# A minibinder against an ArsR family regulator, edit by edit

The starting design was a 68-residue minibinder with three helices, the first of which lay across the target, an ArsR family transcriptional regulator from Betaproteobacteria. All structures and outcomes here come from computation, and no affinity was measured.

Target sequence: MITDIDFFNVLSDETRRRMLSLLLTEDELSVCELCHAVDCAQPKVSRHLAKMRQSKLLAVRRDGVWMYYRINPQLPAWAFKIVQLMAQAGESTQLLVRDRNRLLSMPDRPVRETRPTAPTTVTPMQPRVAGNTATVFDAGVRLVR

Starting binder: QEADLFSRRELAAILDMGEFDALERLGPDGADDDEALFEVQYEVVDEFAARNFSPEERRYVMRRFRAQ

In silico complex, binder last:
Amino acid sequence: MITDIDFFNVLSDETRRRMLSLLLTEDELSVCELCHAVDCAQPKVSRHLAKMRQSKLLAVRRDGVWMYYRINPQLPAWAFKIVQLMAQAGESTQLLVRDRNRLLSMPDRPVRETRPTAPTTVTPMQPRVAGNTATVFDAGVRLVR
Amino acid sequence: QEADLFSRRELAAILDMGEFDALERLGPDGADDDEALFEVQYEVVDEFAARNFSPEERRYVMRRFRAQ
């Protein structure tokens, strides 16, 4: 469970707040989508994502080499509400409007990641074992030849 | 002109996976040591490429990793 100090430390960085705002409206985003949307180099974005995952603010779904990030569905209600309020406070700022427009206009974006989700809707993710029993061969990278 | 064996999106995914696994090996303090992170990430990416890519693809990925 995320602590309050870890939570606020994560939110102290502008780039991390921008990425969280995007993740509230999208179910899952890849590193490439986040890099494009916030216009930030991949190594720096990956380090931000690592900090957010290690603090348990984000969850990751691994599909072979592909890492898909989402807001942790086990996030306590107080933390999730703060993220929602942060995103609502900034949603009409020039910066967050630009980030969202860049994401929505990104070329070669996967189709399922272009579907909008309501910013206030959260579906808790139930524990599943399917990803742990799936073969690597179904990962969606050129792993089977 | 060199053929692109992986798209920009595929390269970003491989490198992000490499950093994720490298940080798992190094632990919470690893994010503050860029040289250690780079070295372990290199190892992780090279091991993954050796298992999953052709020798040509492996050389391409490792060259692109070093160029960043």

Along that first helix, the binder's Ala13, Met17 and Phe20 rested on the target's Trp66, Val65 and Met67, respectively. Binder Asp21 and Asp34 formed salt bridges with target Arg62 and Arg47. A script chose the edits, applying each set to the best design so far.

## The first helix and the loop beyond it

Together, the Leu15Gln and Asp16Ser mutations boosted predicted affinity. Position 15 only grazed the target's Gln42, before and after. Ser16 stayed against target Val31 but gave up the aspartate's contact with Tyr69 and hydrogen bonding to Ser46 and Tyr69. The binder shifted, and its Glu19 and Ala12 backbone gained hydrogen bonds to target Gln42. A smaller, uncharged residue may have let the helix settle differently, though neither edit was tested alone. Both were carried forward.

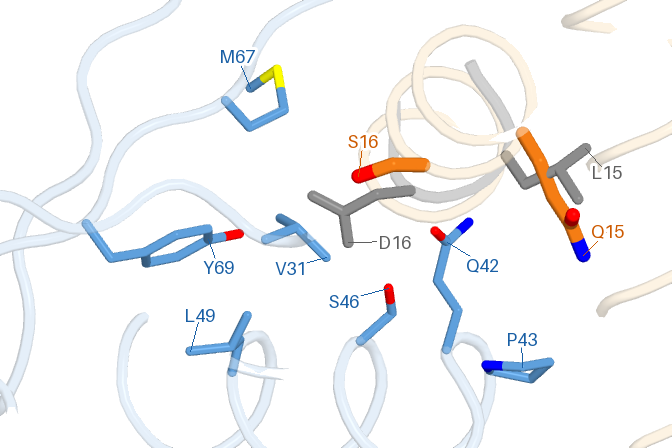
Asp16Ser and Leu15Gln near target Val31, Gln42, Ser46 and Tyr69, with old side chains in gray, new ones in orange and target residues in blue. Dashes in these pictures mark polar contacts in a single prediction; a bond that most other predictions lack is treated as absent in the text.

The Leu23Ser variant's predicted binding fell far below that of the best design so far. Leucine had lain against the target's Ser46 and Ala50, and with serine the complex could not be modelled confidently. A short polar side chain probably left this patch without the hydrophobic cover it needed.

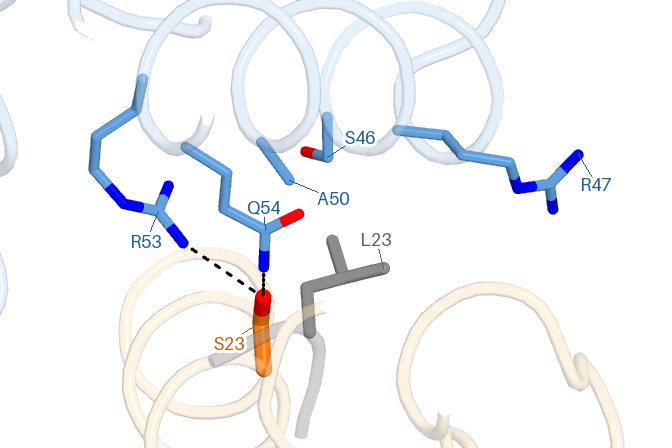
Leu23Ser beside target Ser46, Arg47 and Ala50.

The next design combined Asp21His, Leu23Met and Ala31Leu, and was classed as roughly neutral for predicted affinity. His21 lost the salt bridge to target Arg62. Met23 kept leucine's contacts and added target Arg47 and a backbone hydrogen bond with Gln54, while Leu31, in the binder's loop, reached target Ala50 and Lys51. Gains and losses may have cancelled, and the edits were not kept.

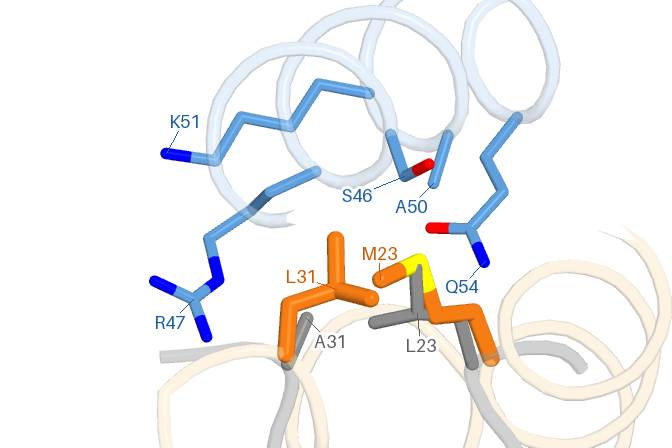
Leu23Met and Ala31Leu with target Ser46, Arg47, Ala50, Lys51 and Gln54.

With the best design so far as the baseline, Glu19Arg lowered predicted affinity. Glutamate had hydrogen-bonded to the target's Gln42 and Ser46. Arginine kept the Gln42 bond and leaned on Pro43 and Ser46 in a shifted pose, but no longer bonded to Ser46. That loss may have mattered, as may placing a positive charge near target Arg47.

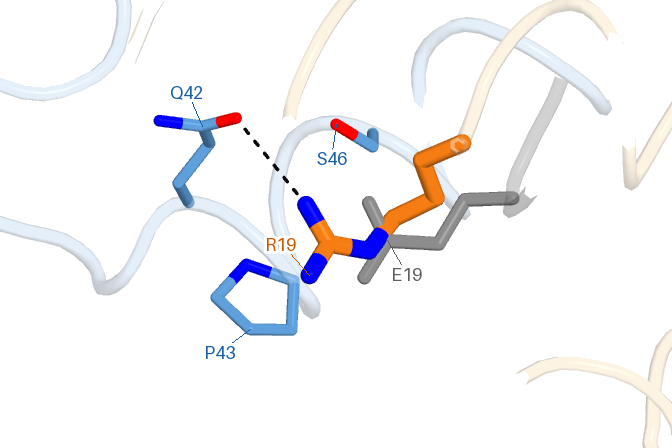
Glu19Arg next to target Gln42, Pro43 and Ser46.

Phe6Thr, Leu23Phe and Ala31Gly were evaluated together, and the predicted effect on binding was unfavorable. Thr6 lost a faint contact with target Arg142. Phe23 added target Arg47 to leucine's contacts, and Gly31 preserved the backbone hydrogen bond to that same arginine. The pose moved, but the contacts offer no clear explanation for the decline.

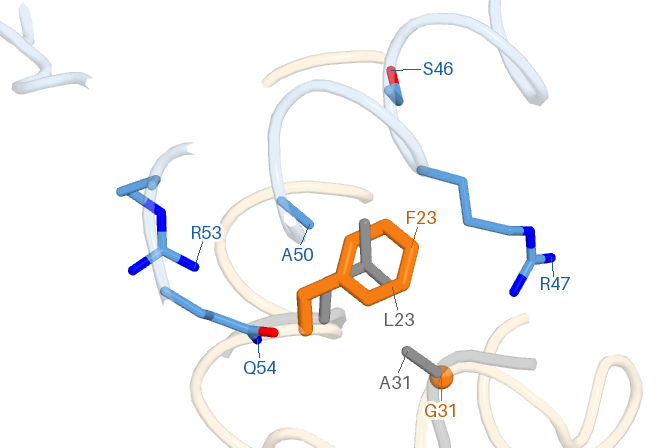
Leu23Phe and Ala31Gly near target Ser46, Arg47 and Ala50.

## The second helix at the target's Pro43

Swapped into the best design so far, Leu37Tyr greatly boosted predicted binding. Leucine had only brushed the target's Arg47. Tyrosine packed against both Pro43 and Arg47 and hydrogen-bonded to the Pro43 backbone, while binder Ser16 gained a bond to the backbone of target Val65. Tyrosine seems well suited here, with a flat ring to lay against proline and arginine and a hydroxyl to offer a backbone carbonyl. The edit was carried forward.

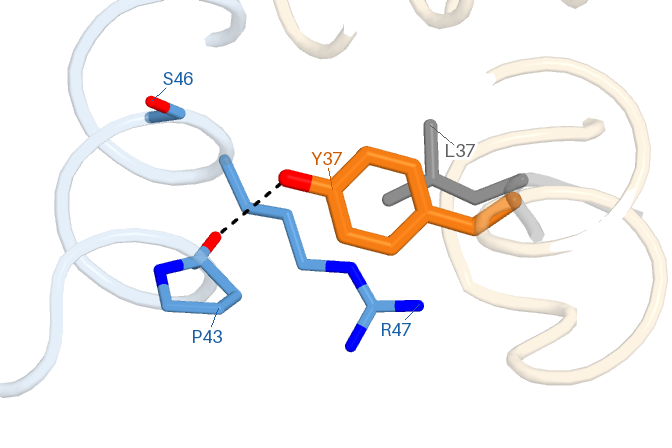
Leu37Tyr with target Pro43, Ser46 and Arg47.

## Along the first helix and its flanks

The Ala13Leu, Met17Glu and Pro28Phe mutations severely compromised predicted affinity, leaving no reliable model of the complex. Ala13 had sat against the target's Val65 and Trp66, Met17 against Val65 and Met67, and Pro28 against Gln54. Crowding at 13, a charge on a hydrophobic surface at 17 or a loosened loop at 28 could each have been responsible.

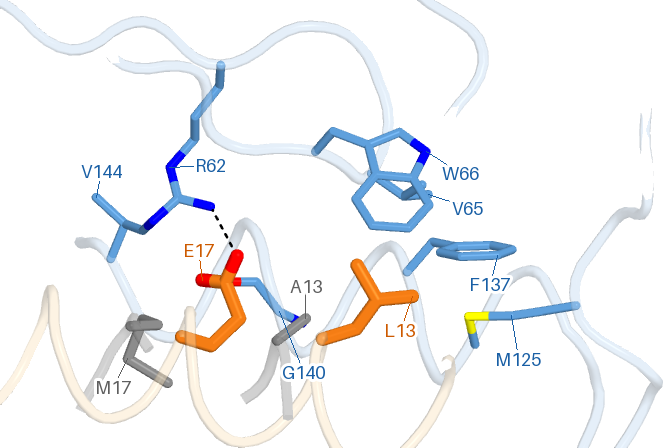
Met17Glu and Ala13Leu near target Arg62, Val65 and Trp66.

Predicted binding of the variant with Ala12Phe, Glu19Tyr and Leu23Phe roughly paralleled the best design so far. Phe12 kept alanine's backbone bond to target Gln42 and spread over Val31, Cys32, Cys35 and Gln42. Tyr19 traded glutamate's hydrogen bonds for added packing on target Pro43, and Phe23 moved off target Ser46 and Arg47 to lie on Ala50 and Lys51. In the shifted pose, new packing may only have offset what was lost. The set was not retained.

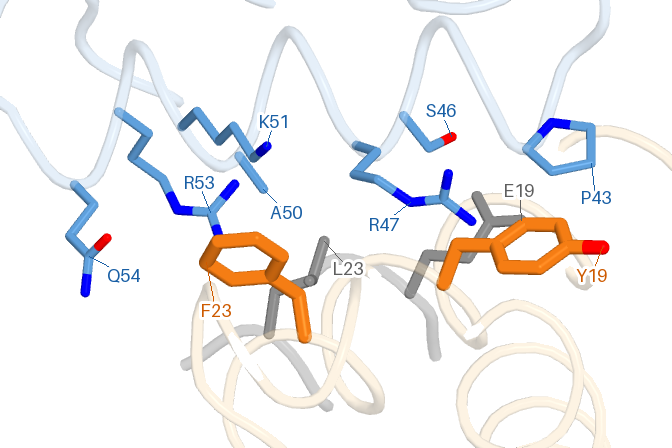
Leu23Phe and Glu19Tyr along target Pro43, Ser46, Arg47, Ala50 and Lys51.

A design carrying Glu19Tyr, Phe38Tyr and Asn52His was classed as strongly reducing predicted affinity. Tyr19 lay on the target's Pro43 and Ser46 without glutamate's hydrogen bonds, Tyr38 loosened phenylalanine's hold on Pro43, and His52 just reached target Phe137. As the pose shifted, binder Tyr37 and Ser16 lost their bonds to the target's backbone. The disturbance around Pro43 is a plausible cause, but no single edit can be blamed.

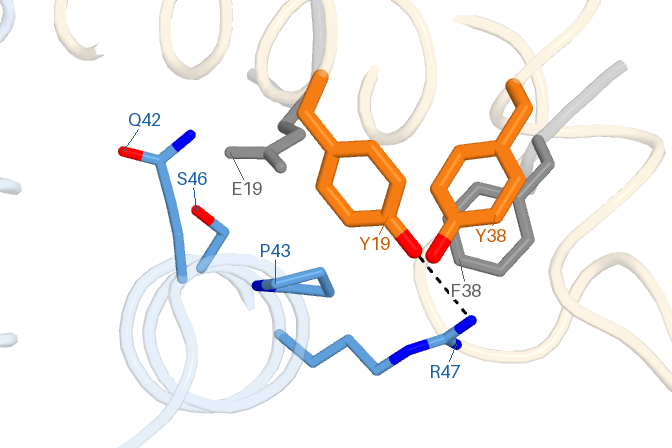
Glu19Tyr and Phe38Tyr around target Gln42, Pro43, Ser46 and Arg47.

Against the same baseline, Glu19Tyr alone sharply lowered predicted affinity, and the binder's placement became uncertain. Glutamate's hydrogen bonds to target Gln42 and Ser46 were apparently hard to spare without compensation elsewhere. By inference, Phe12, Phe23 or both had supplied that compensation in the earlier design that held level.

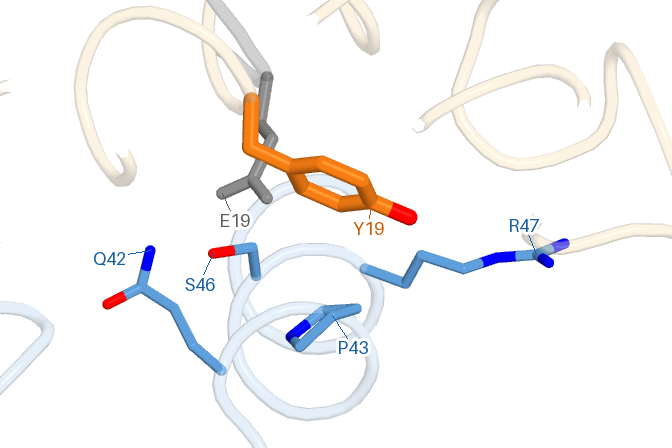
Glu19Tyr beside target Gln42, Pro43, Ser46 and Arg47.

Phe6Val and Glu24Tyr were evaluated as a pair, and the call on predicted binding was strongly unfavorable. No dependable pose emerged. Phe6 had been resting on target Phe137, and Glu24 had formed a salt bridge with target Arg53. Valine has less reach and tyrosine lacks the negative charge, so either edit could have done the damage.

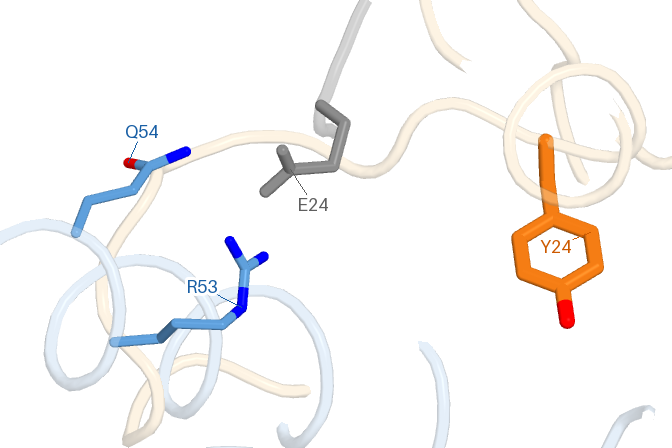
Glu24Tyr near target Arg53 and Gln54, with the variant laid onto the earlier design's pose.

Introduced into the best design so far, Ser16Met, Asn52His and Glu57Met badly impaired predicted binding, with no trustworthy pose. Ser16 had touched target Val31 and bonded to the Val65 backbone, whereas Asn52 had no lasting contact and Glu57 only skimmed target Arg128. Methionine may have been too bulky at 16, although His52 had now appeared in two poorly ranked designs and was also suspect.

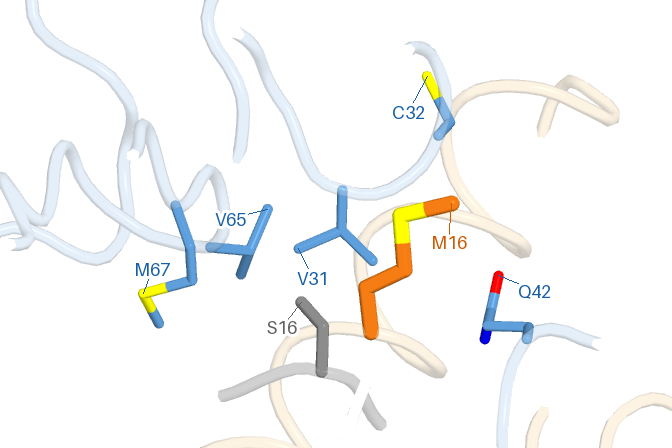
Ser16Met among target Val31, Cys32, Gln42, Val65 and Met67.

The Asp21Leu and Phe53Leu mutations left predicted affinity about unchanged and were not kept. Leu21 gave up the salt bridge to target Arg62, and binder position 53 had no consistent target contact with either side chain. Binder Met17 moved from target Met67 to Arg62, Ile14 reached target Val65, and Ser16 lost its bond to that valine's backbone. As with histidine at 21, the salt bridge looked dispensable.

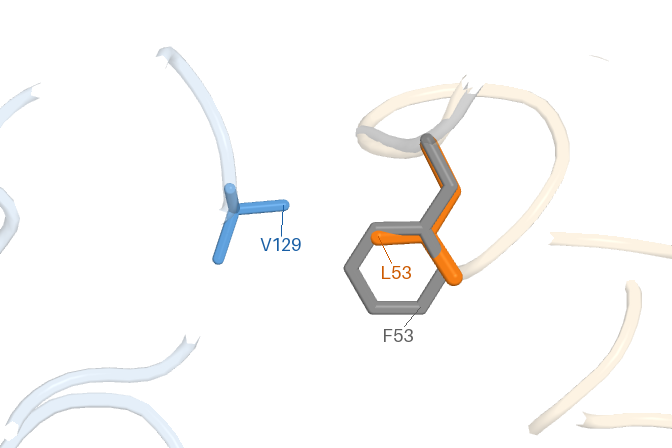
Phe53Leu near target Val129, with the old binder laid onto the new pose.

The variant with Glu10Tyr, Ala12Phe and Glu19Tyr outperformed the best design so far in predicted binding. Glu10 had scarcely met the target's Leu143 and Arg145, but Tyr10 packed against Val65 and Val141. Phe12 again covered target Val31, Cys32, Cys35 and Gln42, and Tyr19 lay on Gln42, Pro43 and Ser46 without glutamate's hydrogen bonds. The pose shifted, binder Ser16 switched its bond from target Val65 to Gln42, and binder Leu5 paired backbone to backbone with target Leu143.

All three edits were carried forward. Tyr19 had fared very poorly alone, and both designs that tolerated it contained Phe12, suggesting that the new hydrophobic packing made up for the lost polar contacts.

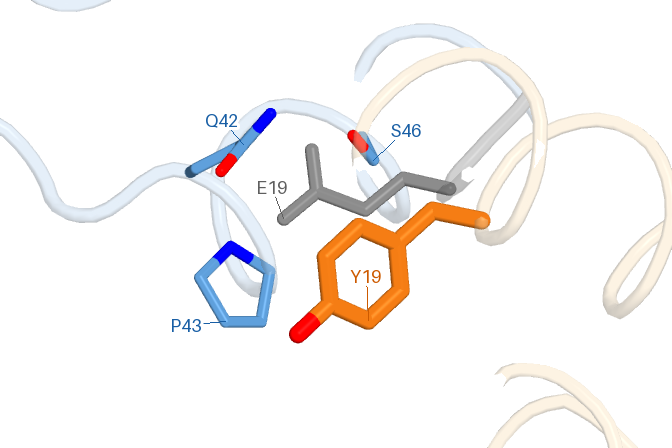
Glu19Tyr against target Gln42, Pro43 and Ser46.

## The target's C-terminal stretch and helical face

The Asn52Tyr design was classed as greatly reducing predicted affinity. At the end of the binder's second helix, asparagine had made only a glancing contact with target Arg142. Tyrosine packed on target Pro127, Val136 and Phe137, and the pose shifted. The added contacts do not explain the drop, but both designs with histidine here also fared very poorly, hinting that a ring at 52 disturbs the fit.

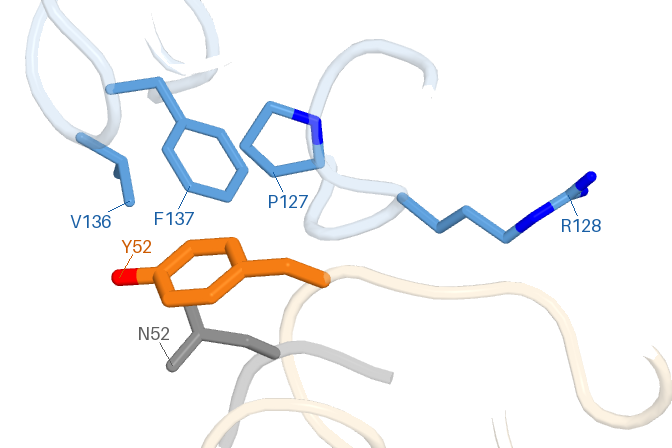
Asn52Tyr with target Pro127, Arg128, Val136 and Phe137.

Relative to the best design so far, Phe12Asp, Glu24Ile and Tyr37Phe steeply lowered predicted affinity, and no convincing pose remained. Aspartate put a charge where a ring had covered target Val31, Cys32 and Cys35. Isoleucine could not keep the salt bridge to target Arg53, and phenylalanine lacked the hydroxyl for bonding to the target's Pro43 backbone. Their separate costs could not be untangled.

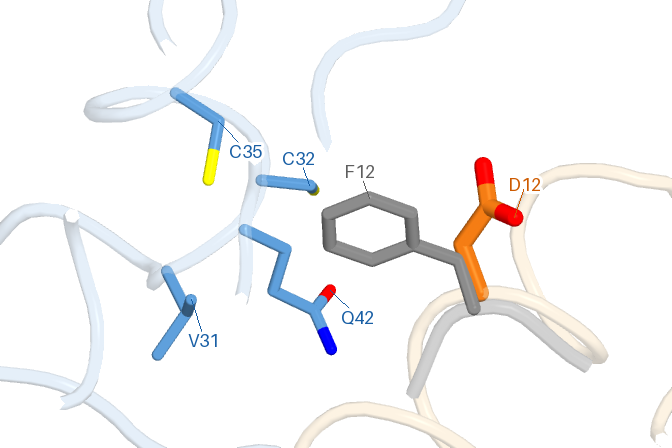
Phe12Asp beside target Val31, Cys32, Cys35 and Gln42.

## What this target wants from a binder

The best design overall carried Glu10Tyr, Ala12Phe, Leu15Gln, Asp16Ser, Glu19Tyr and Leu37Tyr. Its interface was modelled with confidence, and its predicted binding was far better than the starting design's.

Final binder: QEADLFSRRYLFAIQSMGYFDALERLGPDGADDDEAYFEVQYEVVDEFAARNFSPEERRYVMRRFRAQ

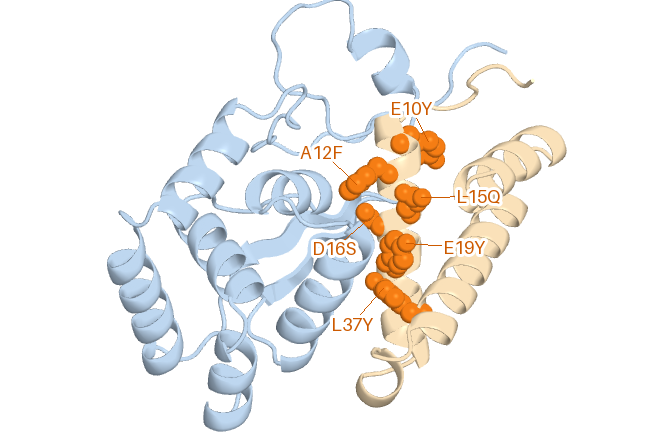
The whole final complex, with the target in pale blue, the binder in pale orange and side chains that differ from the start as orange spheres.

The predictions favor a largely hydrophobic first helix, braced by the second. The clearest single-edit evidence supports tyrosine at binder position 37, against target Pro43 and Arg47, and a sizeable nonpolar residue such as leucine at 23, over target Ser46 and Ala50. Combined edits support aromatic rings at 10, on target Val65 and Val141, and at 12, on target Val31, Cys32 and Cys35, along with a small serine at 16. Position 19 depends on context: the predictions favor hydrogen-bonding glutamate, with tyrosine tolerated only in designs that also had Phe12.

Binder Ala13, Met17 and Phe20 cover the target's surface around Val65, Trp66 and Met67 and look worth preserving, though none was tested alone. Among the salt bridges, binder Glu24 with target Arg53 seems wiser to keep than binder Asp21 with target Arg62. The predictions disfavor serine at 23, arginine at 19 and tyrosine at 52. Less certainly, they also argue against histidine at 52, extra bulk at 13 or 16, and negative charge on the hydrophobic patches beneath 12 and 17.